The target is riboflavin kinase from the Microgenomates group.

Target sequence: MINRWFREKVVKGDGSGKKIGFPTLNLDKQKLEGKIKEGIYACLVRYKKKVYPGVLFYGPRLVKRESHNVLEIYVIDFDKNIYGRKIEYKVKNFIRKVKNFKGTKELREEIAKDVAKTLKLLTNTKV

Starting nanobody sequence: QVQLQESGGGLVQAGGSLRLSCAASGSLSSFTVVGWYRQAPGKQREFVAISIRGTPYYAGSVKGRFTISRDNAKNTVYLQMNSLEPEDTAVYYCNVNRGLRQYWGQGTQVTVSA

Co-folded model of the target and the binder:
Amino acid sequence: MINRWFREKVVKGDGSGKKIGFPTLNLDKQKLEGKIKEGIYACLVRYKKKVYPGVLFYGPRLVKRESHNVLEIYVIDFDKNIYGRKIEYKVKNFIRKVKNFKGTKELREEIAKDVAKTLKLLTNTKV
Amino acid sequence: QVQLQESGGGLVQAGGSLRLSCAASGSLSSFTVVGWYRQAPGKQREFVAISIRGTPYYAGSVKGRFTISRDNAKNTVYLQMNSLEPEDTAVYYCNVNRGLRQYWGQGTQVTVSA
């Protein structure tokens, strides 16, 4: 399976996550492509020897009517601008399939549920 | 270690209001995610309200009726519950999160009579 750390450079996205209150790290998907199905996952993120819980999005951004897959991570308790820097991530639990939403309010509510589930799933995880 | 103590539960008639409090033994300012969950008899614990970096989110069944807030100076998280319905009867739990650590209170009973 993919029980390993991947190292990727954080690239600039279109900022849509920030506009809805969930700023995301945008990452190159190539090392992950074909290894997991599209969906929302709990993940771990490591930066400068600290580890954070994260909500990983791998798939098309259906609310933007996109068909190509993107890889984005909302890092919980992380409030740093690190564009151009490298992070490591490890995929953990599958949470749900990618969904389309009527609007940004419904999207924000679902992401908040993903955060709650991620924190429960990752409680006391050793790194 | 942070200890959480809920209070403010009790028996109330449908249509009534209650305010739950969750007192923390340490500083709440370091927790970016705080929340309220509930568990009715024979059911799984379910999400009620969560505050992420100060922005509140609610379960659909309580939206417009419940309000989560916190006062970092008092190290307390609140849940204002208005227009209570018998279906809101449950044990309510406070939860706070920092990184990979989470803390839970012991719960407070809320009973809403018809």

None of the binders described here has been made or assayed; their structures and binding effects are all predictions.

## Mutant 1: R53I/R98H

One would expect R53I/R98H to bind far more weakly than the starting design, which remains the baseline. Binder R53, in CDR2, originally hydrogen-bonds to the backbone of target F78, while R98, in CDR3, only grazes target D77. The mutant cannot be placed reliably on the target, so its contacts are unknown. Isoleucine cannot supply the side-chain hydrogen bond, but either swap could be responsible.

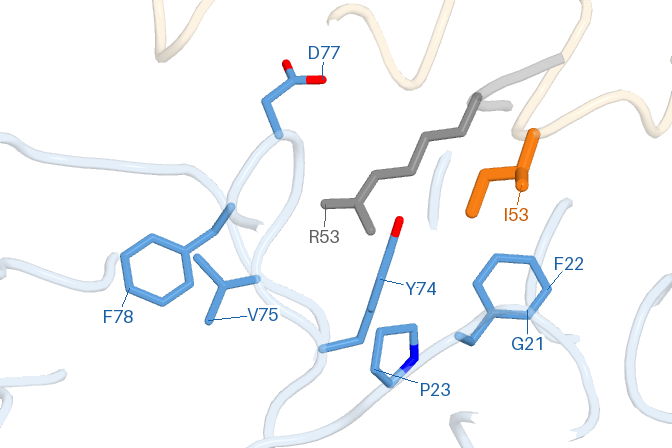
R53I is shown near target F22, Y74 and F78, with the old side chain gray, the new one orange and target residues blue. Throughout, dashed lines are the polar contacts of just the one model drawn; a bond that most other predictions lack is treated as absent in the text.

## Mutant 2: I52V

Predicted affinity is essentially unaltered by I52V, and the baseline keeps isoleucine. Both side chains at this CDR2 position rest against target F22, A112 and V115, so this nonpolar patch apparently tolerates one carbon fewer. Nearby, binder R53 gains contacts and Y57 loses some.

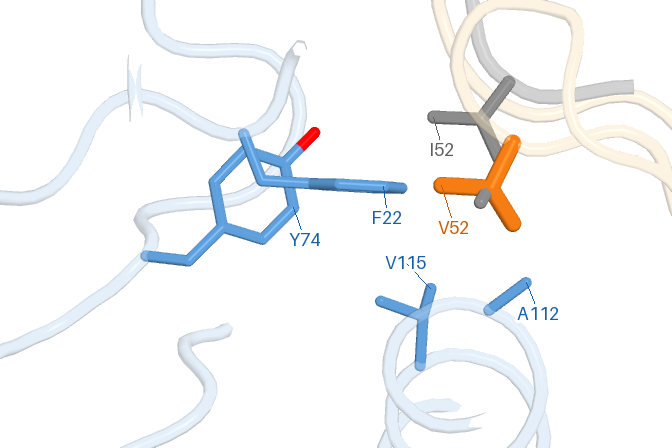
I52V is shown with target F22, Y74, A112 and V115.

## Mutant 3: I50V

I50V makes modelled binding little different and is not adopted. Binder I50, in CDR2, lies against A116 in a target helix, whereas the shorter valine has no persistent partner. That contact alone seems to contribute little.

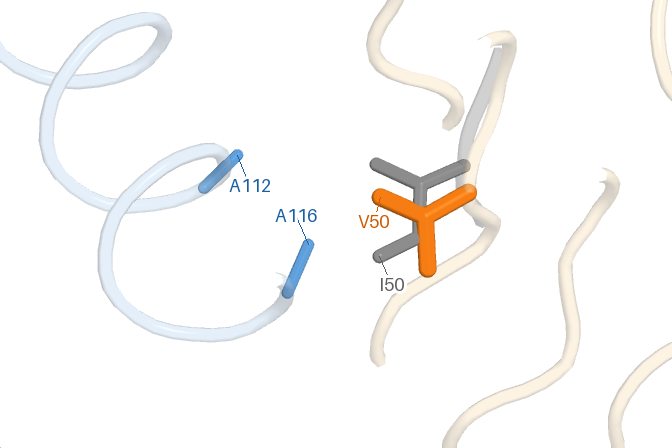
I50V is shown beside target A112 and A116.

## Mutant 4: T32K/T55V

The computed interface of T32K/T55V is likely better than that of the baseline, and both swaps are carried forward. In CDR1, T32 hydrogen-bonds to target D77, while K32 only brushes target D77 and D79. Neither residue at CDR2 position 55 touches the target consistently, although binder L100 gains contact with target Y52. These contacts do not readily explain the gain. Attraction between lysine and the two aspartates is plausible, but the swaps are not tested separately.

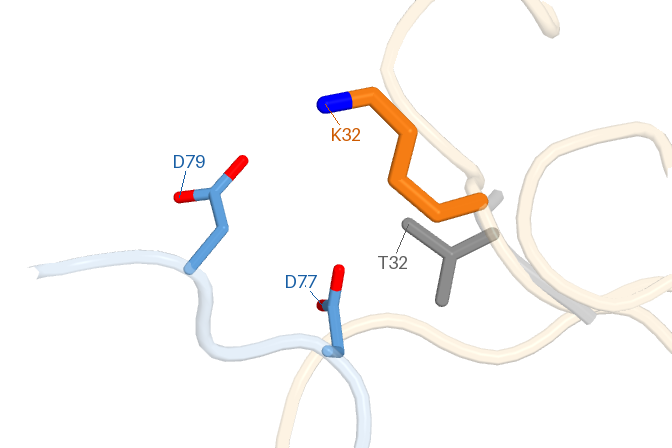
T32K is shown near target D77 and D79.

## Mutant 5: I50N

In the prediction, I50N seems to hurt binding severely, and it is discarded. Isoleucine's packing against target A116 gives way to glancing contact with target A112 and A116. Since valine loses the same packing harmlessly, the likelier problem is polarity: an amide beside two alanines may shed water without finding hydrogen-bond partners.

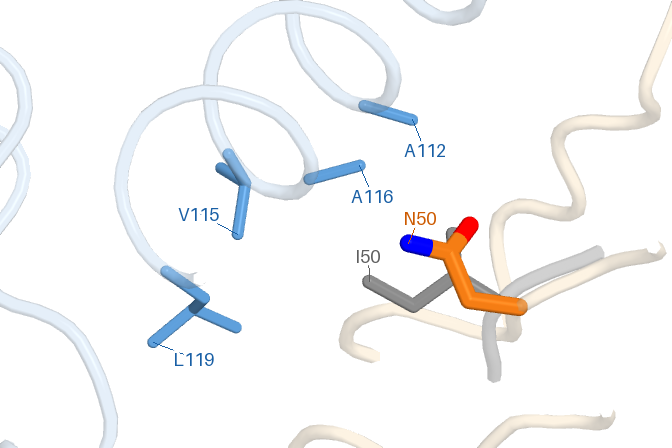
I50N is shown with target A112, V115, A116 and L119.

## Mutant 6: N97H

The N97H variant is expected to bind more weakly than the baseline, which stays unchanged. Both residues at this CDR3 position lean on target L119, but with histidine the binder shifts. Binder R45 loses a backbone hydrogen bond to target K120, and Y57 leaves target F22 and R108, while binder R53 and V55 gain contacts. The cost may come from repositioning around the larger ring.

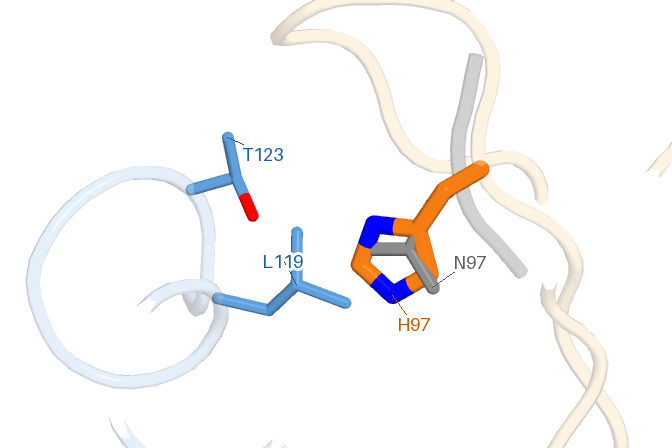
N97H is shown beside target L119 and T123.

## Mutant 7: L100R

Computed affinity is about the same with L100R, so leucine stays. Binder L100, in CDR3, sits among target L44, V51, Y52, P53 and V127. Arginine retains only V51 and V127 but adds a hydrogen bond between its backbone and that of target V51, which may offset the lost packing.

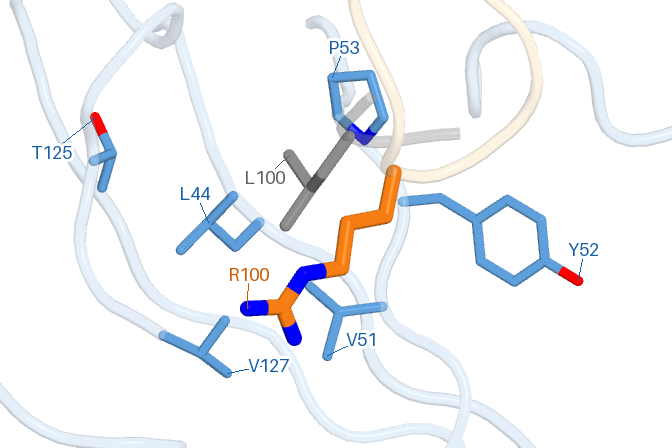
L100R is shown among target L44, V51, Y52, P53 and V127.

## Mutant 8: F31K

F31K makes predicted binding stronger and joins T32K/T55V in the baseline. The CDR1 phenylalanine has no lasting contact with the target, whereas lysine reaches target D79. A positive charge probably suits this acidic loop. Binder R53 also gains packing against target F22 and Y74 and a backbone hydrogen bond to target R108, so part of the benefit may be indirect.

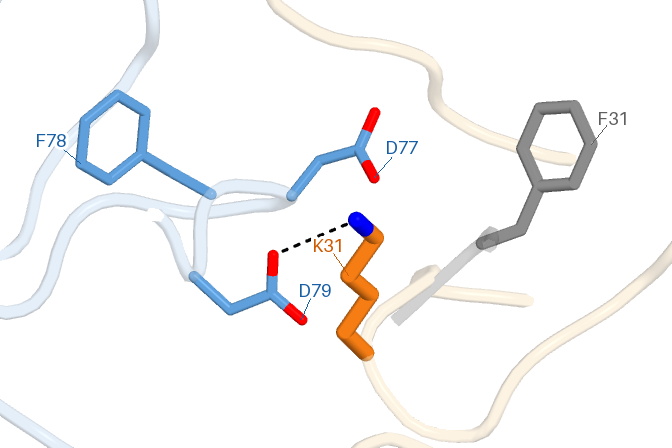
F31K is shown near target D77, F78 and D79, with the old binder superimposed on the new pose.

## Mutant 9: V33R/L100W

The modelled interface of V33R/L100W is likely far worse than that of the baseline, and neither swap is kept. V33, in CDR1, normally meets target L119, and L100 occupies the patch around target L44 and P53. No dependable binding arrangement emerges for the mutant. A charge against leucine or an oversized ring in the patch could each be disruptive.

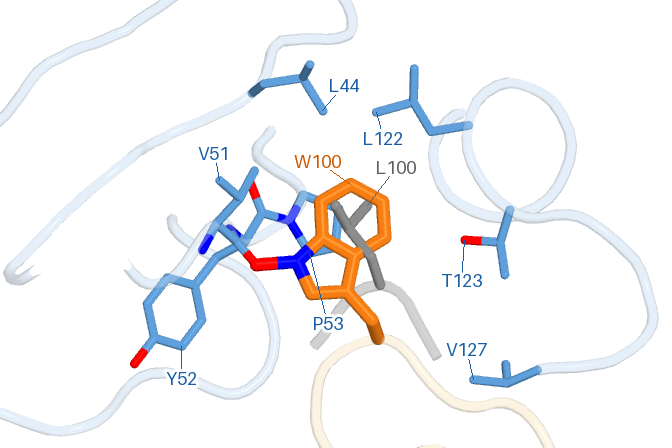
L100W is shown with target L44, V51, Y52, P53, L122 and V127.

## Mutant 10: R53G/V55T

R53G/V55T seems to hurt predicted binding and is dropped. In the current baseline, R53 lies against target F22, P23 and Y74 and hydrogen-bonds to Y74 and R108, while V55 now touches target F22, R108, E109 and A112. Neither replacement holds a stable contact, and the binder moves. The loss probably reflects this disengagement, though each swap's share is unknown.

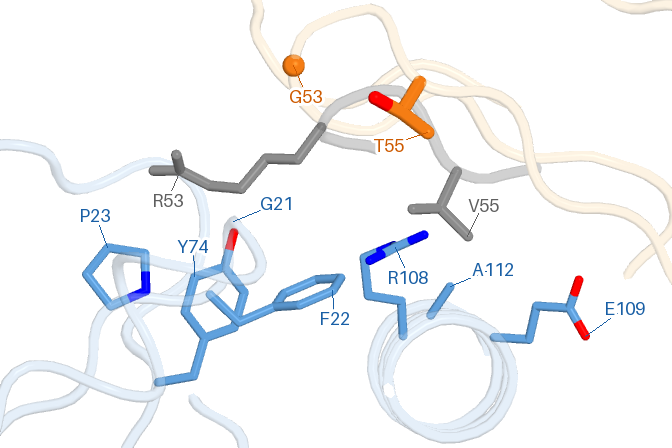
R53G/V55T is shown with target F22, P23, Y74, R108, E109 and A112.

## Mutant 11: N97H/G99R

One would expect N97H/G99R to bind more tightly, and both CDR3 swaps enter the baseline. H97 keeps the contact with target L119 and adds T123. R99 preserves glycine's backbone hydrogen bond to target D77 and lays its side chain against target K50 and Y52, despite the like charge of K50. Binder R53 and L100 gain hydrogen bonds to the backbones of target F78 and N124, respectively.

Because N97H alone is unfavorable in mutant 6, arginine may drive the gain or help accommodate histidine. However, the baseline has since acquired F31K, and G99R is never tested alone.

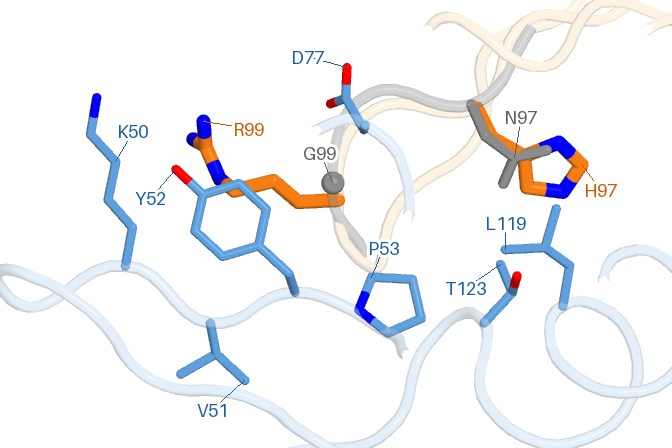
N97H/G99R is shown with target K50, Y52, D77, L119 and T123.

## Mutant 12: R53S

Predicted affinity is compromised by R53S, and arginine is retained. Serine keeps the contact with target F22 and the backbone hydrogen bond to R108, and adds a bond to the backbone of target G21. It loses packing against target P23 and Y74 and hydrogen bonds to Y74 and F78. This single swap suggests that a short polar group cannot replace arginine's reach.

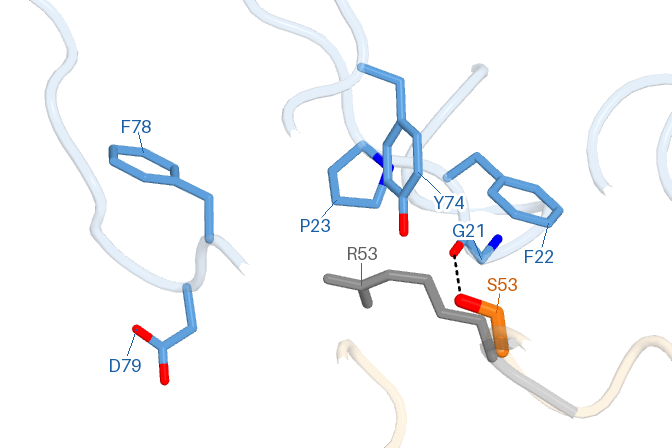
R53S is shown near target G21, F22, P23, Y74 and F78.

## Mutant 13: R53P/Y57F

R53P/Y57F makes computed binding weaker and is set aside. Proline gives up arginine's hydrogen bonds and merely skims target F22. At CDR2 position 57, phenylalanine keeps tyrosine's contacts with target A112 and K113 but loses A116. Binder K31 also loses its salt bridge to target D79. Removing arginine could suffice to explain the decline, although Y57F may contribute.

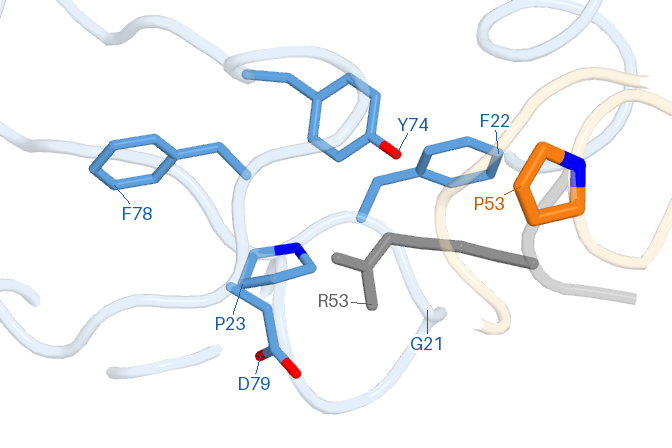
R53P is shown with target F22, P23, Y74 and F78.

## Mutant 14: R53D/H97F

For R53D/H97F, the predicted interface is likely much poorer than that of the baseline, which stands. Aspartate replaces arginine's network with marginal contacts to target G21, P23 and Y74, and F97 keeps target L119 but loses T123. The salt bridge from binder K31 to target D79 disappears again. A negative charge near that acidic loop may be especially costly, though its effect cannot be separated from that of H97F.

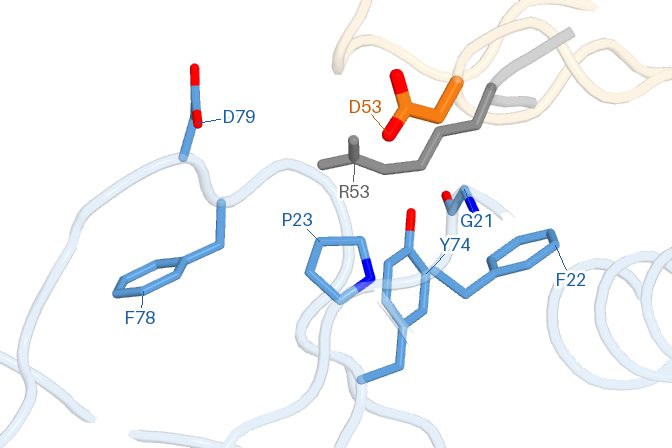
R53D is shown near target G21, P23, Y74 and D79.

## Mutant 15: R99D

R99D seems to hurt modelled binding greatly and is not kept. Aspartate forms a salt bridge with target K50, removing an apparent repulsion, but forfeits the packing against target K50 and Y52 and the backbone hydrogen bond to D77. Binder R53 also loses its hydrogen bonds to target Y74, F78 and R108. One favorable charge pair apparently cannot repay these losses, and target D77 may repel the new carboxylate.

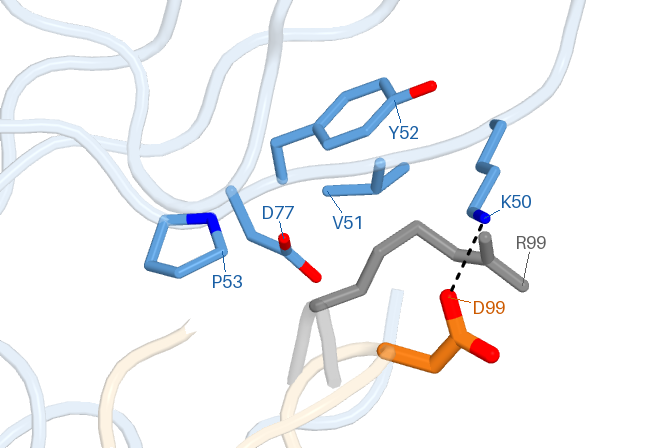
R99D is shown beside target K50, Y52 and D77.

## Mutant 16: L100F

The L100F variant would be expected to bind less tightly, so the baseline retains leucine. Phenylalanine keeps leucine's packing partners and adds target Y52 and T125, but loses the backbone hydrogen bond with target N124. Binder R53 loses its bond to target R108 as well. The rigid ring may fit less comfortably than a flexible leucine or arginine, even though it touches more of the target.

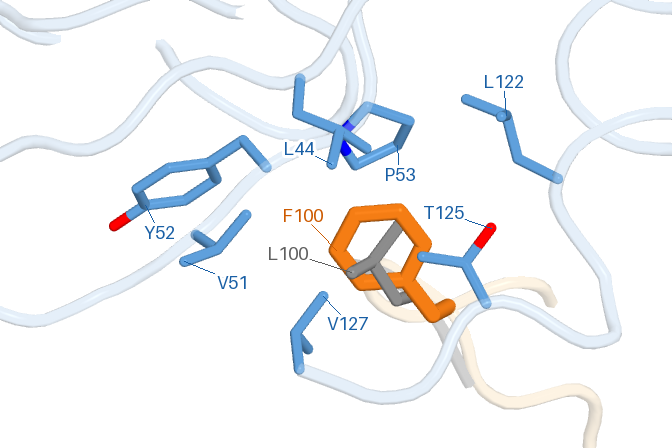
L100F is shown among target L44, V51, Y52, P53, L122, T125 and V127.

## Mutant 17: Y57F/R98Y

Computed affinity is heavily compromised by Y57F/R98Y, and the pair is discarded. F57 holds target K113 but loses A112 and A116. Y98 presses against target D77, which arginine only grazes, and binder K32 loses its salt bridge to that aspartate. Weaker charge pairing at the acidic loop and looser packing on the helix are both plausible causes, as neither swap is isolated.

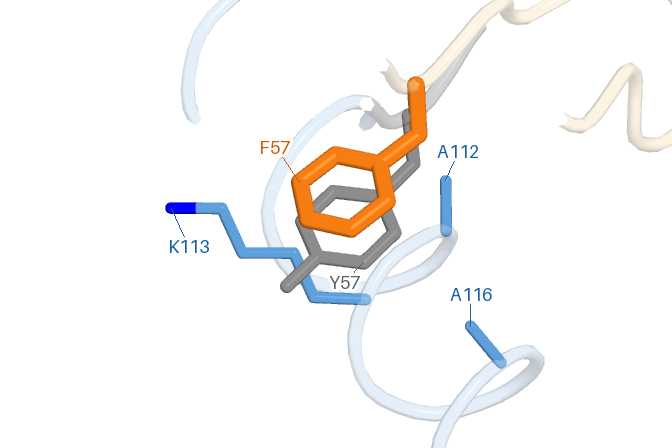
Y57F is shown beside target A112, K113 and A116.

## Mutant 18: V33W/I50M

V33W/I50M makes predicted binding far weaker and is not adopted. Tryptophan keeps valine's contact with target L119 and extends to Y74, I76 and D77, while methionine, like isoleucine, meets target A116. Meanwhile, binder K31 loses contact with target D77, F78 and D79. The bulky indole may push this part of CDR1 off the acidic loop, although a cost from methionine cannot be excluded.

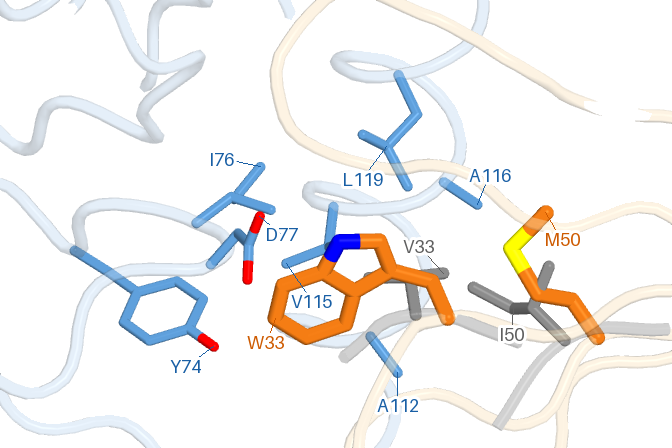
V33W/I50M is shown with target Y74, I76, D77, A116 and L119.

## The resulting design

The best design overall is mutant 11, which carries F31K/T32K/T55V/N97H/G99R and is predicted to bind far better than the starting nanobody.

Final sequence: QVQLQESGGGLVQAGGSLRLSCAASGSLSSKKVVGWYRQAPGKQREFVAISIRGVPYYAGSVKGRFTISRDNAKNTVYLQMNSLEPEDTAVYYCNVHRRLRQYWGQGTQVTVSA

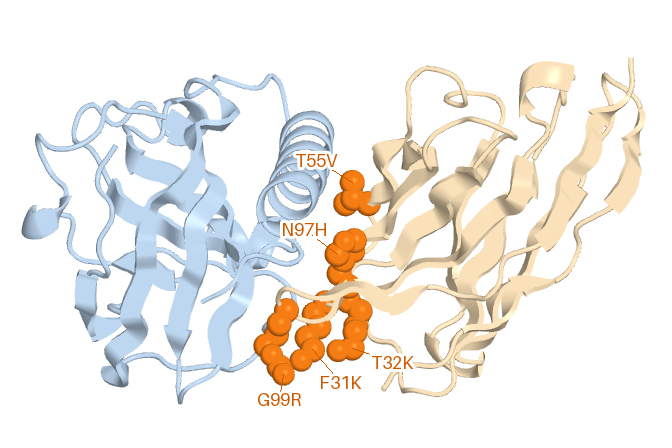
The whole complex is shown with the target pale blue, the binder pale orange and side chains that differ from the start as orange spheres.

The predictions favor positive charge facing the target's acidic loop. In the confidently modelled final complex, binder K31 pairs with target D79 and binder K32 with target D77. They also favor arginine at binder position 53, where it spans target F22, P23, Y74 and F78, and at position 99, where it lies along target K50 and Y52. Every mutant that removes either arginine fares worse, and those introducing aspartate fare much worse.

Along the target helix, the favored surface is largely nonpolar. Binder V33, I50, I52, V55 and Y57 cover the stretch from target R108 to L119, with valine also tolerated at positions 50 and 52. Binder H97 and Q102 continue to target T123, although histidine is favored only in a design that also has K31 and R99. At position 100, leucine suits the patch around target L44, P53 and L122, and arginine does about as well.

The predictions argue against asparagine at binder position 50, a short side chain at 53, an acid at 99 and an aromatic ring at 100. Large residues at 33, phenylalanine at 57 and replacements for R98 also appear only in poorer designs, though that evidence comes entirely from paired swaps.